Student: The target is the bacterial ribonuclease VapC: MILVDSCGWIEFLADGNKAGEYAKFFLKTENIVTPTIVIYEVFKKVLRERGEEAAITVAAQMNNTRVIELNESISLLAADLSIKHNLPMADAIVYATAKSLKCRVVTSDKHFRDLSDVIFV

The starting design is a 77-residue minibinder: MRLEEKLERFEEVAKELGIESRAKAEEIAGVWKIGVFLIRDNKIVRVYGKFVDAEASDEEIDAVIKELEDKVKEFLQ

Predicted starting complex, target first:
Amino acid sequence: MILVDSCGWIEFLADGNKAGEYAKFFLKTENIVTPTIVIYEVFKKVLRERGEEAAITVAAQMNNTRVIELNESISLLAADLSIKHNLPMADAIVYATAKSLKCRVVTSDKHFRDLSDVIFV
Amino acid sequence: MRLEEKLERFEEVAKELGIESRAKAEEIAGVWKIGVFLIRDNKIVRVYGKFVDAEASDEEIDAVIKELEDKVKEFLQ
Repeated sequence: MILVDSCGWIEFLADGNKAGEYAKFFLKTENIVTPTIVIYEVFKKVLRERGEEAAITVAAQMNNTRVIELNESISLLAADLSIKHNLPMADAIVYATAKSLKCRVVTSDKHFRDLSDVIFV
Repeated sequence: MRLEEKLERFEEVAKELGIESRAKAEEIAGVWKIGVFLIRDNKIVRVYGKFVDAEASDEEIDAVIKELEDKVKEFLQ
């Protein structure tokens, strides 16, 4: 199982420079873990840039993945990881969710570059 | 049969099942992004989405279409 970070979803959906490198991860959506904060970030970006129909479609596609809600256990772990690795709040929640499910984060975000269990794109 | 034709047939099947629909596909980086909108009283009442390999066989694409048809049936129950 893998966790595709918000930047990966956005890069793929926008057909950006790295869309081809991300594409393979989307062919097995049952293998994707998605924290609800990633849904928030992706939905907001798509809503702003492409409107409501596009955003609702993306949310439906993300709902085909294994959606993980932020809970107390993940929140406490995220706080610890944020301090340990100097991660912004959203990145810390993503990383804590991945660790809780023993999966790797797929991302282009530099905050993750040197962390364990990361597929840097 | 082309994906566009398969989506047109899906819309016909949905109508036979009792609901108007609109099905669209966009190819992104070798992946079809398929969106299905179920419409009632000129409003979107449900949206389904699927990703499928753009080089998928007709059998693989037909399986995705059938999955979407099954979702319509479940919604109408």

How does it sit?

Tutor: Every structure and outcome here is predicted, with no measurements behind it. The binder lays three strands across the target's helices. Binder I28, V31 and F51 gather around target F12, with F51 also reaching W9, F26, T29 and Q61. Binder V47 rests on target I56, T57 and A60, binder G49 makes a backbone hydrogen bond to N64, and binder R22 forms a salt bridge with E53. Binder K33 lies near the target's R50, which is also positive.

Student: Briefly, what does V47->R in the binder do to binding?

Tutor: It greatly impairs predicted binding. Valine on the third strand fits against target I56, T57 and A60, whereas the arginine variant has no reliable placement. A long, charged side chain probably suits that compact, mostly nonpolar patch poorly. The starting design remains our reference, the best so far.

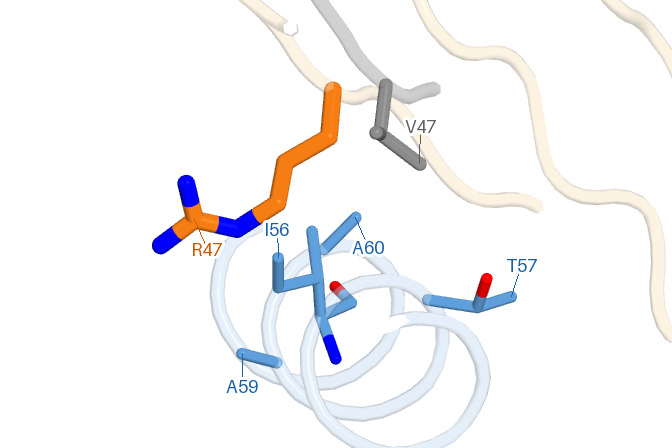
V47->R beside target I56, T57, A59 and A60, with the old side chain gray, the new one orange and target residues blue. In every panel, a dashed line is a polar contact in that particular model; the description keeps to bonds found in a majority of the models.

Student: How does V47->L compare with the reference in affinity?

Tutor: It is predicted to fall far short. Leucine keeps the nonpolar character, yet how this variant docks is also uncertain. Both swaps suggest that the patch selects for size and shape, and valine's short, beta-branched side chain also suits a strand.

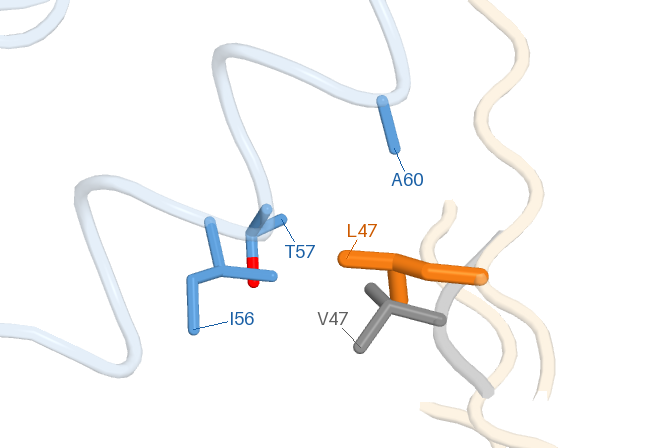
V47->L with target I56, T57 and A60.

Student: Is D53->P expected to enhance or reduce affinity?

Tutor: It is expected to reduce it. Both aspartate and proline lie against target L27, so the contacts don't explain the loss. Proline may strain the third strand, since it restricts the backbone and lacks an amide hydrogen.

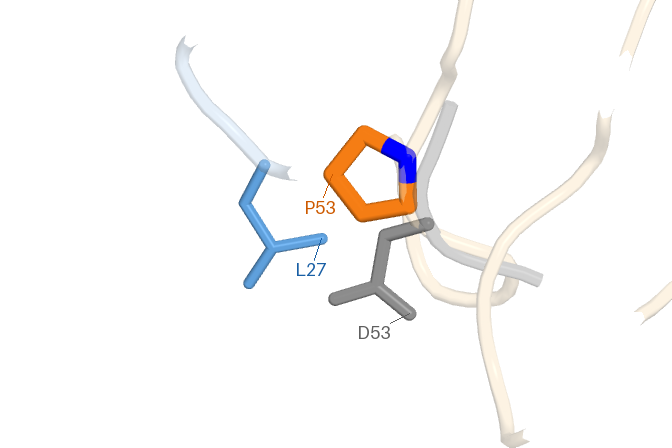
D53->P next to target L27.

Student: Would I regret ordering G49->A?

Tutor: No, predicted binding improves, and this becomes the reference. The backbone hydrogen bond to target N64 survives, and the added methyl meets A60 and Q61, plausibly filling space that glycine leaves empty. Binder K50 also gains a backbone hydrogen bond to Q61. In exchange, binder K33, V47 and F51 lose their packing against target Q61, T57 and T29, respectively.

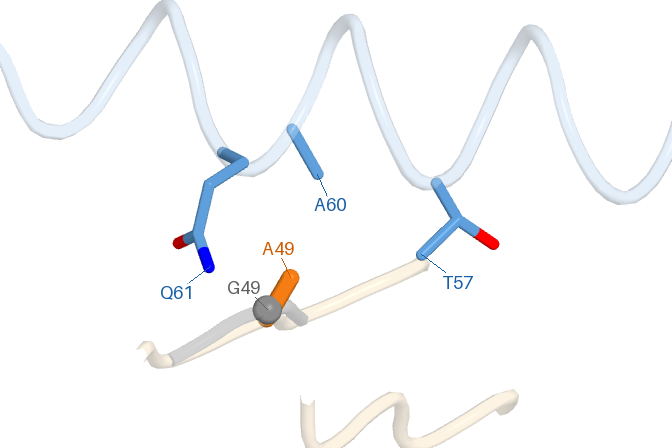
G49->A with target T57, A60 and Q61.

Student: Would you keep I28->L/F37->K or drop it?

Tutor: Drop it; computed binding suffers badly. In the reference, binder I28 covers target F12, L13 and D15, while binder F37 leans on E53. Lysine near that glutamate might look attractive, but no dependable complex emerges. Either the altered branching or the lost ring could be responsible.

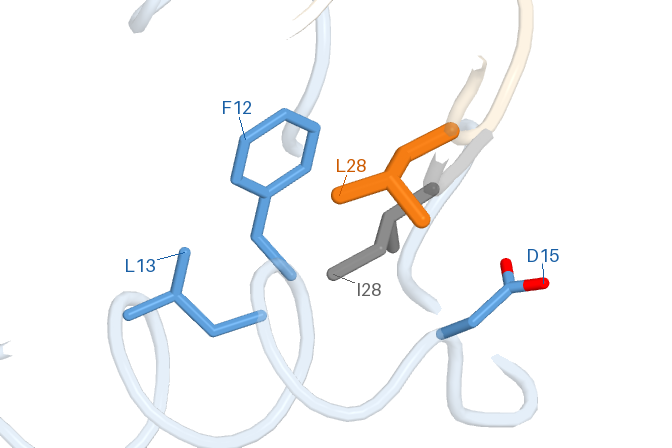
I28->L against target F12, L13 and D15.

Student: What is the effect of A49->S/K50->G/F51->A?

Tutor: Modelled binding is severely impaired. This stretch of the third strand supplies backbone hydrogen bonds to target Q61 and N64 and sets a ring against W9, F12 and F26. The variant cannot be placed with confidence. Losing the ring and loosening the strand with glycine are both plausible causes, which this round cannot separate.

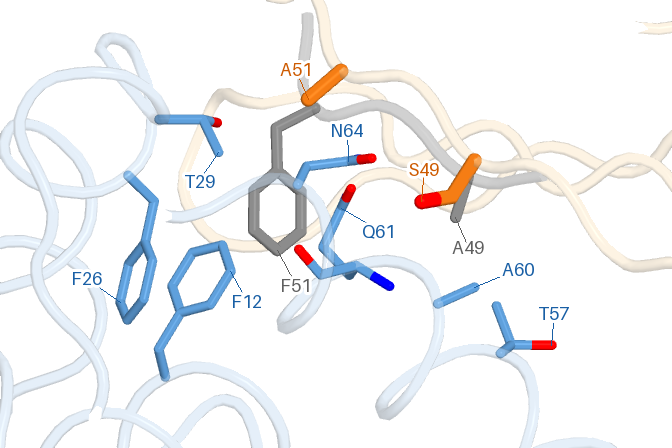
A49->S/F51->A laid onto the earlier design's pose, with target F12, F26, Q61 and N64 among the residues drawn.

Student: How does K24->Y/I28->G/K33->H measure up to the reference?

Tutor: It falls far below it in predicted affinity. The swaps remove binder K24, which pairs with target E53, and the isoleucine covering F12 and L13. Histidine might ease the repulsion from target R50, but there is no trustworthy pose to show that, and no single swap can be blamed.

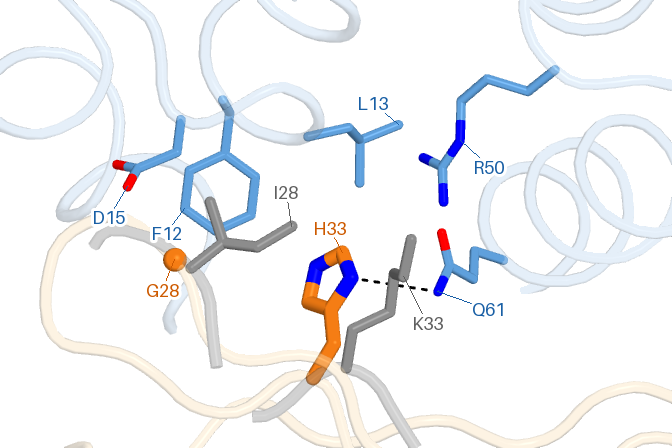
I28->G/K33->H with target F12, L13, D15, R50 and Q61.

Student: Should G35->A/N42->G/K73->R raise affinity or lower it?

Tutor: It is expected to raise it, and all three swaps enter the reference. None of the old residues touches the target consistently. Now A35 on the second strand grazes target T57, while G42 in a loop and R73 in the second helix still have no lasting contact. That explains little. Alanine may steady the strand and glycine may relax the loop, but the credit belongs to the set.

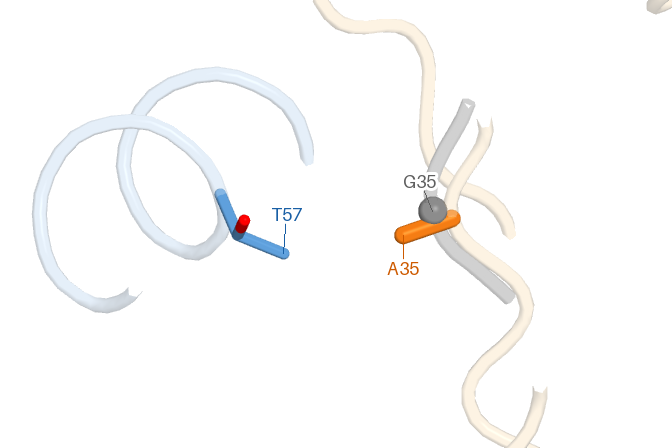
G35->A near target T57.

Student: Is R46->K an order I'd regret, binding-wise?

Tutor: Not really; predicted binding is about unchanged. Neither side chain at this third-strand position engages the target steadily, and the charge is preserved. The reference keeps R46.

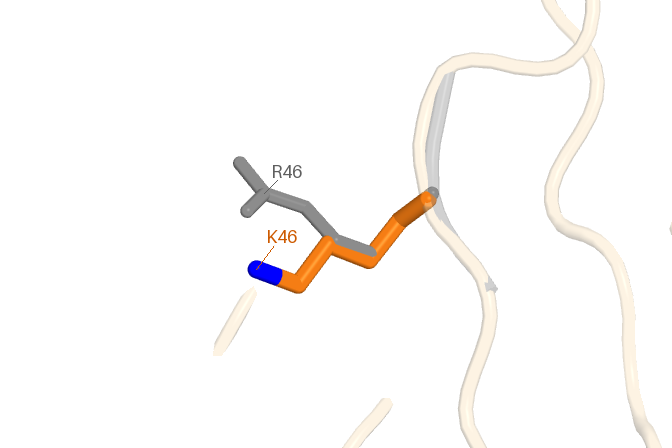
R46->K, with no target residue close enough to draw.

Student: Keep or drop I28->W/F51->S/V52->R?

Tutor: Drop it; binding is predicted to suffer greatly. Binder I28 and F51 both meet target F12 in the reference, and V52 brushes L27. The variant finds no convincing fit. Tryptophan may crowd the surface while serine gives up aromatic packing, though their effects cannot be told apart from the arginine's.

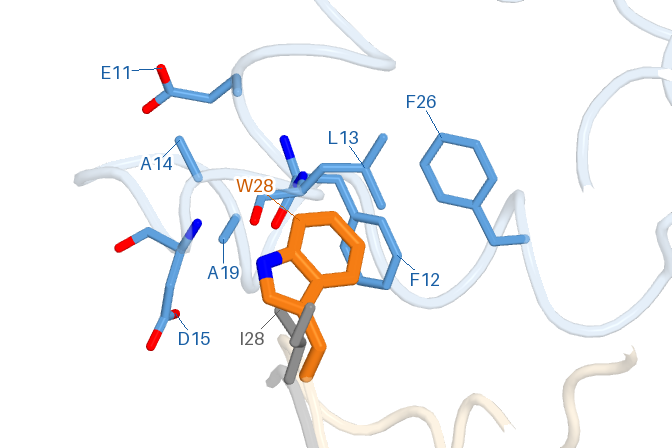
I28->W laid onto the earlier design's pose, near target residues including F12, L13, D15 and F26.

Student: In short, E8->R and binding?

Tutor: Essentially no predicted effect. This position in the binder's first helix has no stable target contact with either charge, which probably explains the tolerance. E8 stays.

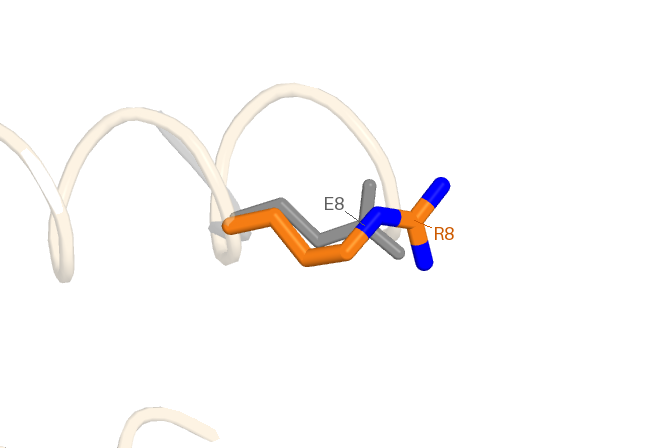
E8->R, with no target residue within drawing range.

Student: I'd like to know how D53->W compares with the reference.

Tutor: Its computed affinity falls far short. The aspartate sits against target L27, so a large hydrophobic ring might seem a natural partner, yet the variant's placement is unreliable. Since proline also loses here, aspartate may support the local shape or suit an exposed edge.

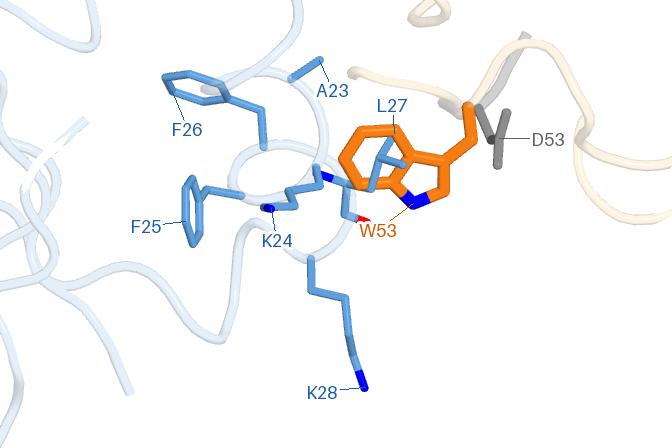
D53->W laid onto the earlier design's pose, beside target A23 through K28.

Student: Is I28->Y/A29->L likely to enhance or reduce affinity?

Tutor: It is expected to reduce it sharply. Tyrosine keeps target F12 and D15, adds a hydrogen bond to D15 and reaches A19, but loses L13. Leucine in the binder's loop touches G20 as well as the A19 that alanine meets. Elsewhere, binder A49 picks up packing on A60, and V31 loses A23. Perhaps the bulkier pair disturbs the close fit at L13 and A23; new contacts need not make up for that.

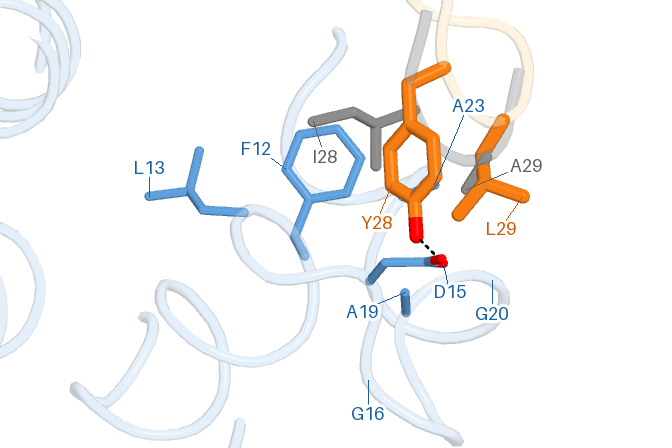
I28->Y/A29->L with target F12, L13, D15, G16, A19, G20 and A23.

Student: Would I be sorry to order A25->S?

Tutor: Not really; modelled binding hardly moves. Neither residue at this first-strand position holds a target contact. Binder K33 gains packing against target L13 without evident benefit, and the reference stays as it is.

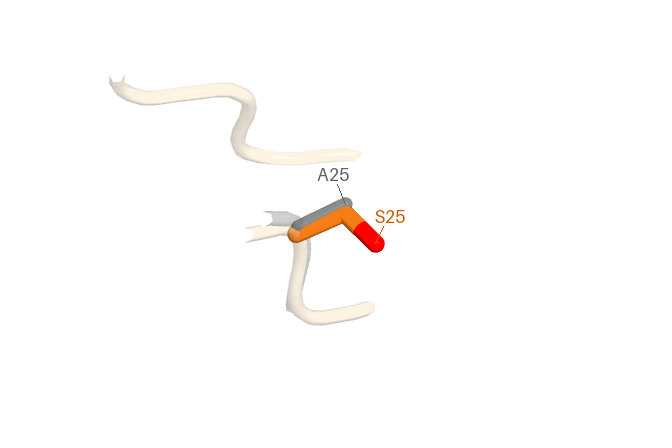
A25->S, with no target residue near enough to show.

Student: Would you keep R22->M/K33->I/D53->E?

Tutor: Drop it; predicted binding is much weaker. Methionine replaces the salt bridge to target E53 with a glancing touch. Isoleucine skims target F12, L13 and T57, where lysine skims L13 and Q61, and glutamate makes less contact with L27 than aspartate does. The lost charge pair is a reasonable suspect, but it is not isolated.

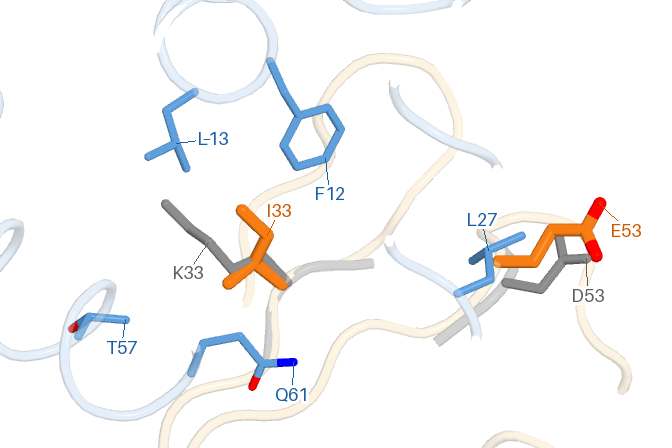
K33->I/D53->E with target F12, L13, L27, T57 and Q61.

Student: And what does A25->S/K33->N do to binding?

Tutor: It greatly improves predicted binding, and both swaps are carried forward. Lysine only brushes target L13 and Q61, whereas asparagine hydrogen-bonds to Q61. Binder E26 gains a salt bridge with target R50, and binder A35 and F37 settle against T57 and I56. S25 still has no steady contact and makes little difference alone, so N33 probably drives the gain, although the two could cooperate. A short, neutral amide may suit Q61 while leaving R50 freer to pair with E26.

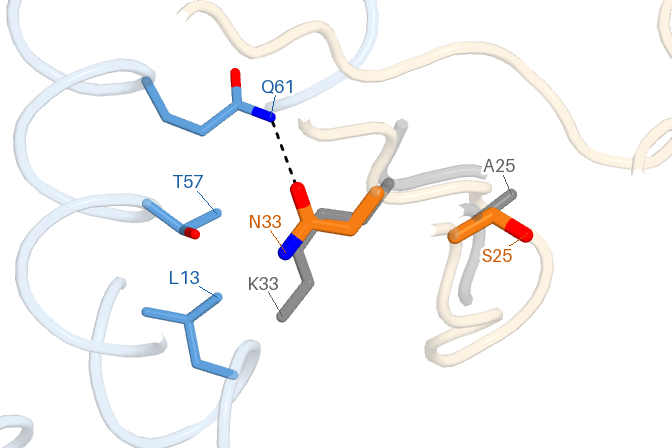
A25->S/K33->N with target L13, T57 and Q61.

Student: Which design is best overall?

Tutor: That one, which is predicted to bind far better than the start. It carries A25->S/K33->N/G35->A/N42->G/G49->A/K73->R, and its sequence is: MRLEEKLERFEEVAKELGIESRAKSEEIAGVWNIAVFLIRDGKIVRVYAKFVDAEASDEEIDAVIKELEDKVREFLQ

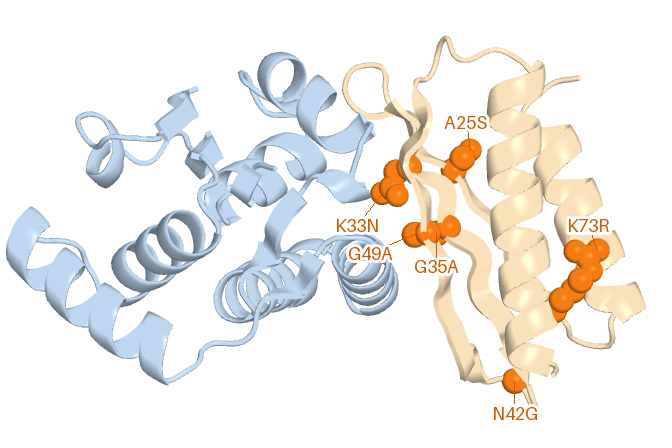
The whole final complex, with the target pale blue, the binder pale orange and side chains that differ from the start as orange spheres.

Student: So what does this target want from a binder?

Tutor: The predictions favor closely fitted nonpolar side chains on the binder's strands: I28, V31 and aromatic F51 around target F12, compact V47 against I56 and A60, and small alanines at 35 and 49 facing T57 and Q61. They also favor specific polar partners. Binder N33 and the backbone at 49 and 50 engage target Q61 and N64, positive R22 and K24 pair with E53, and negative E26 pairs with R50.

They disfavor leucine or arginine at binder position 47 and proline or tryptophan at 53, and they point away from lysine at 33. Every variant replacing I28 or F51 fares much worse too, though always alongside other swaps, so the cautious choice is to keep both and avoid adding bulk where the fit is already close.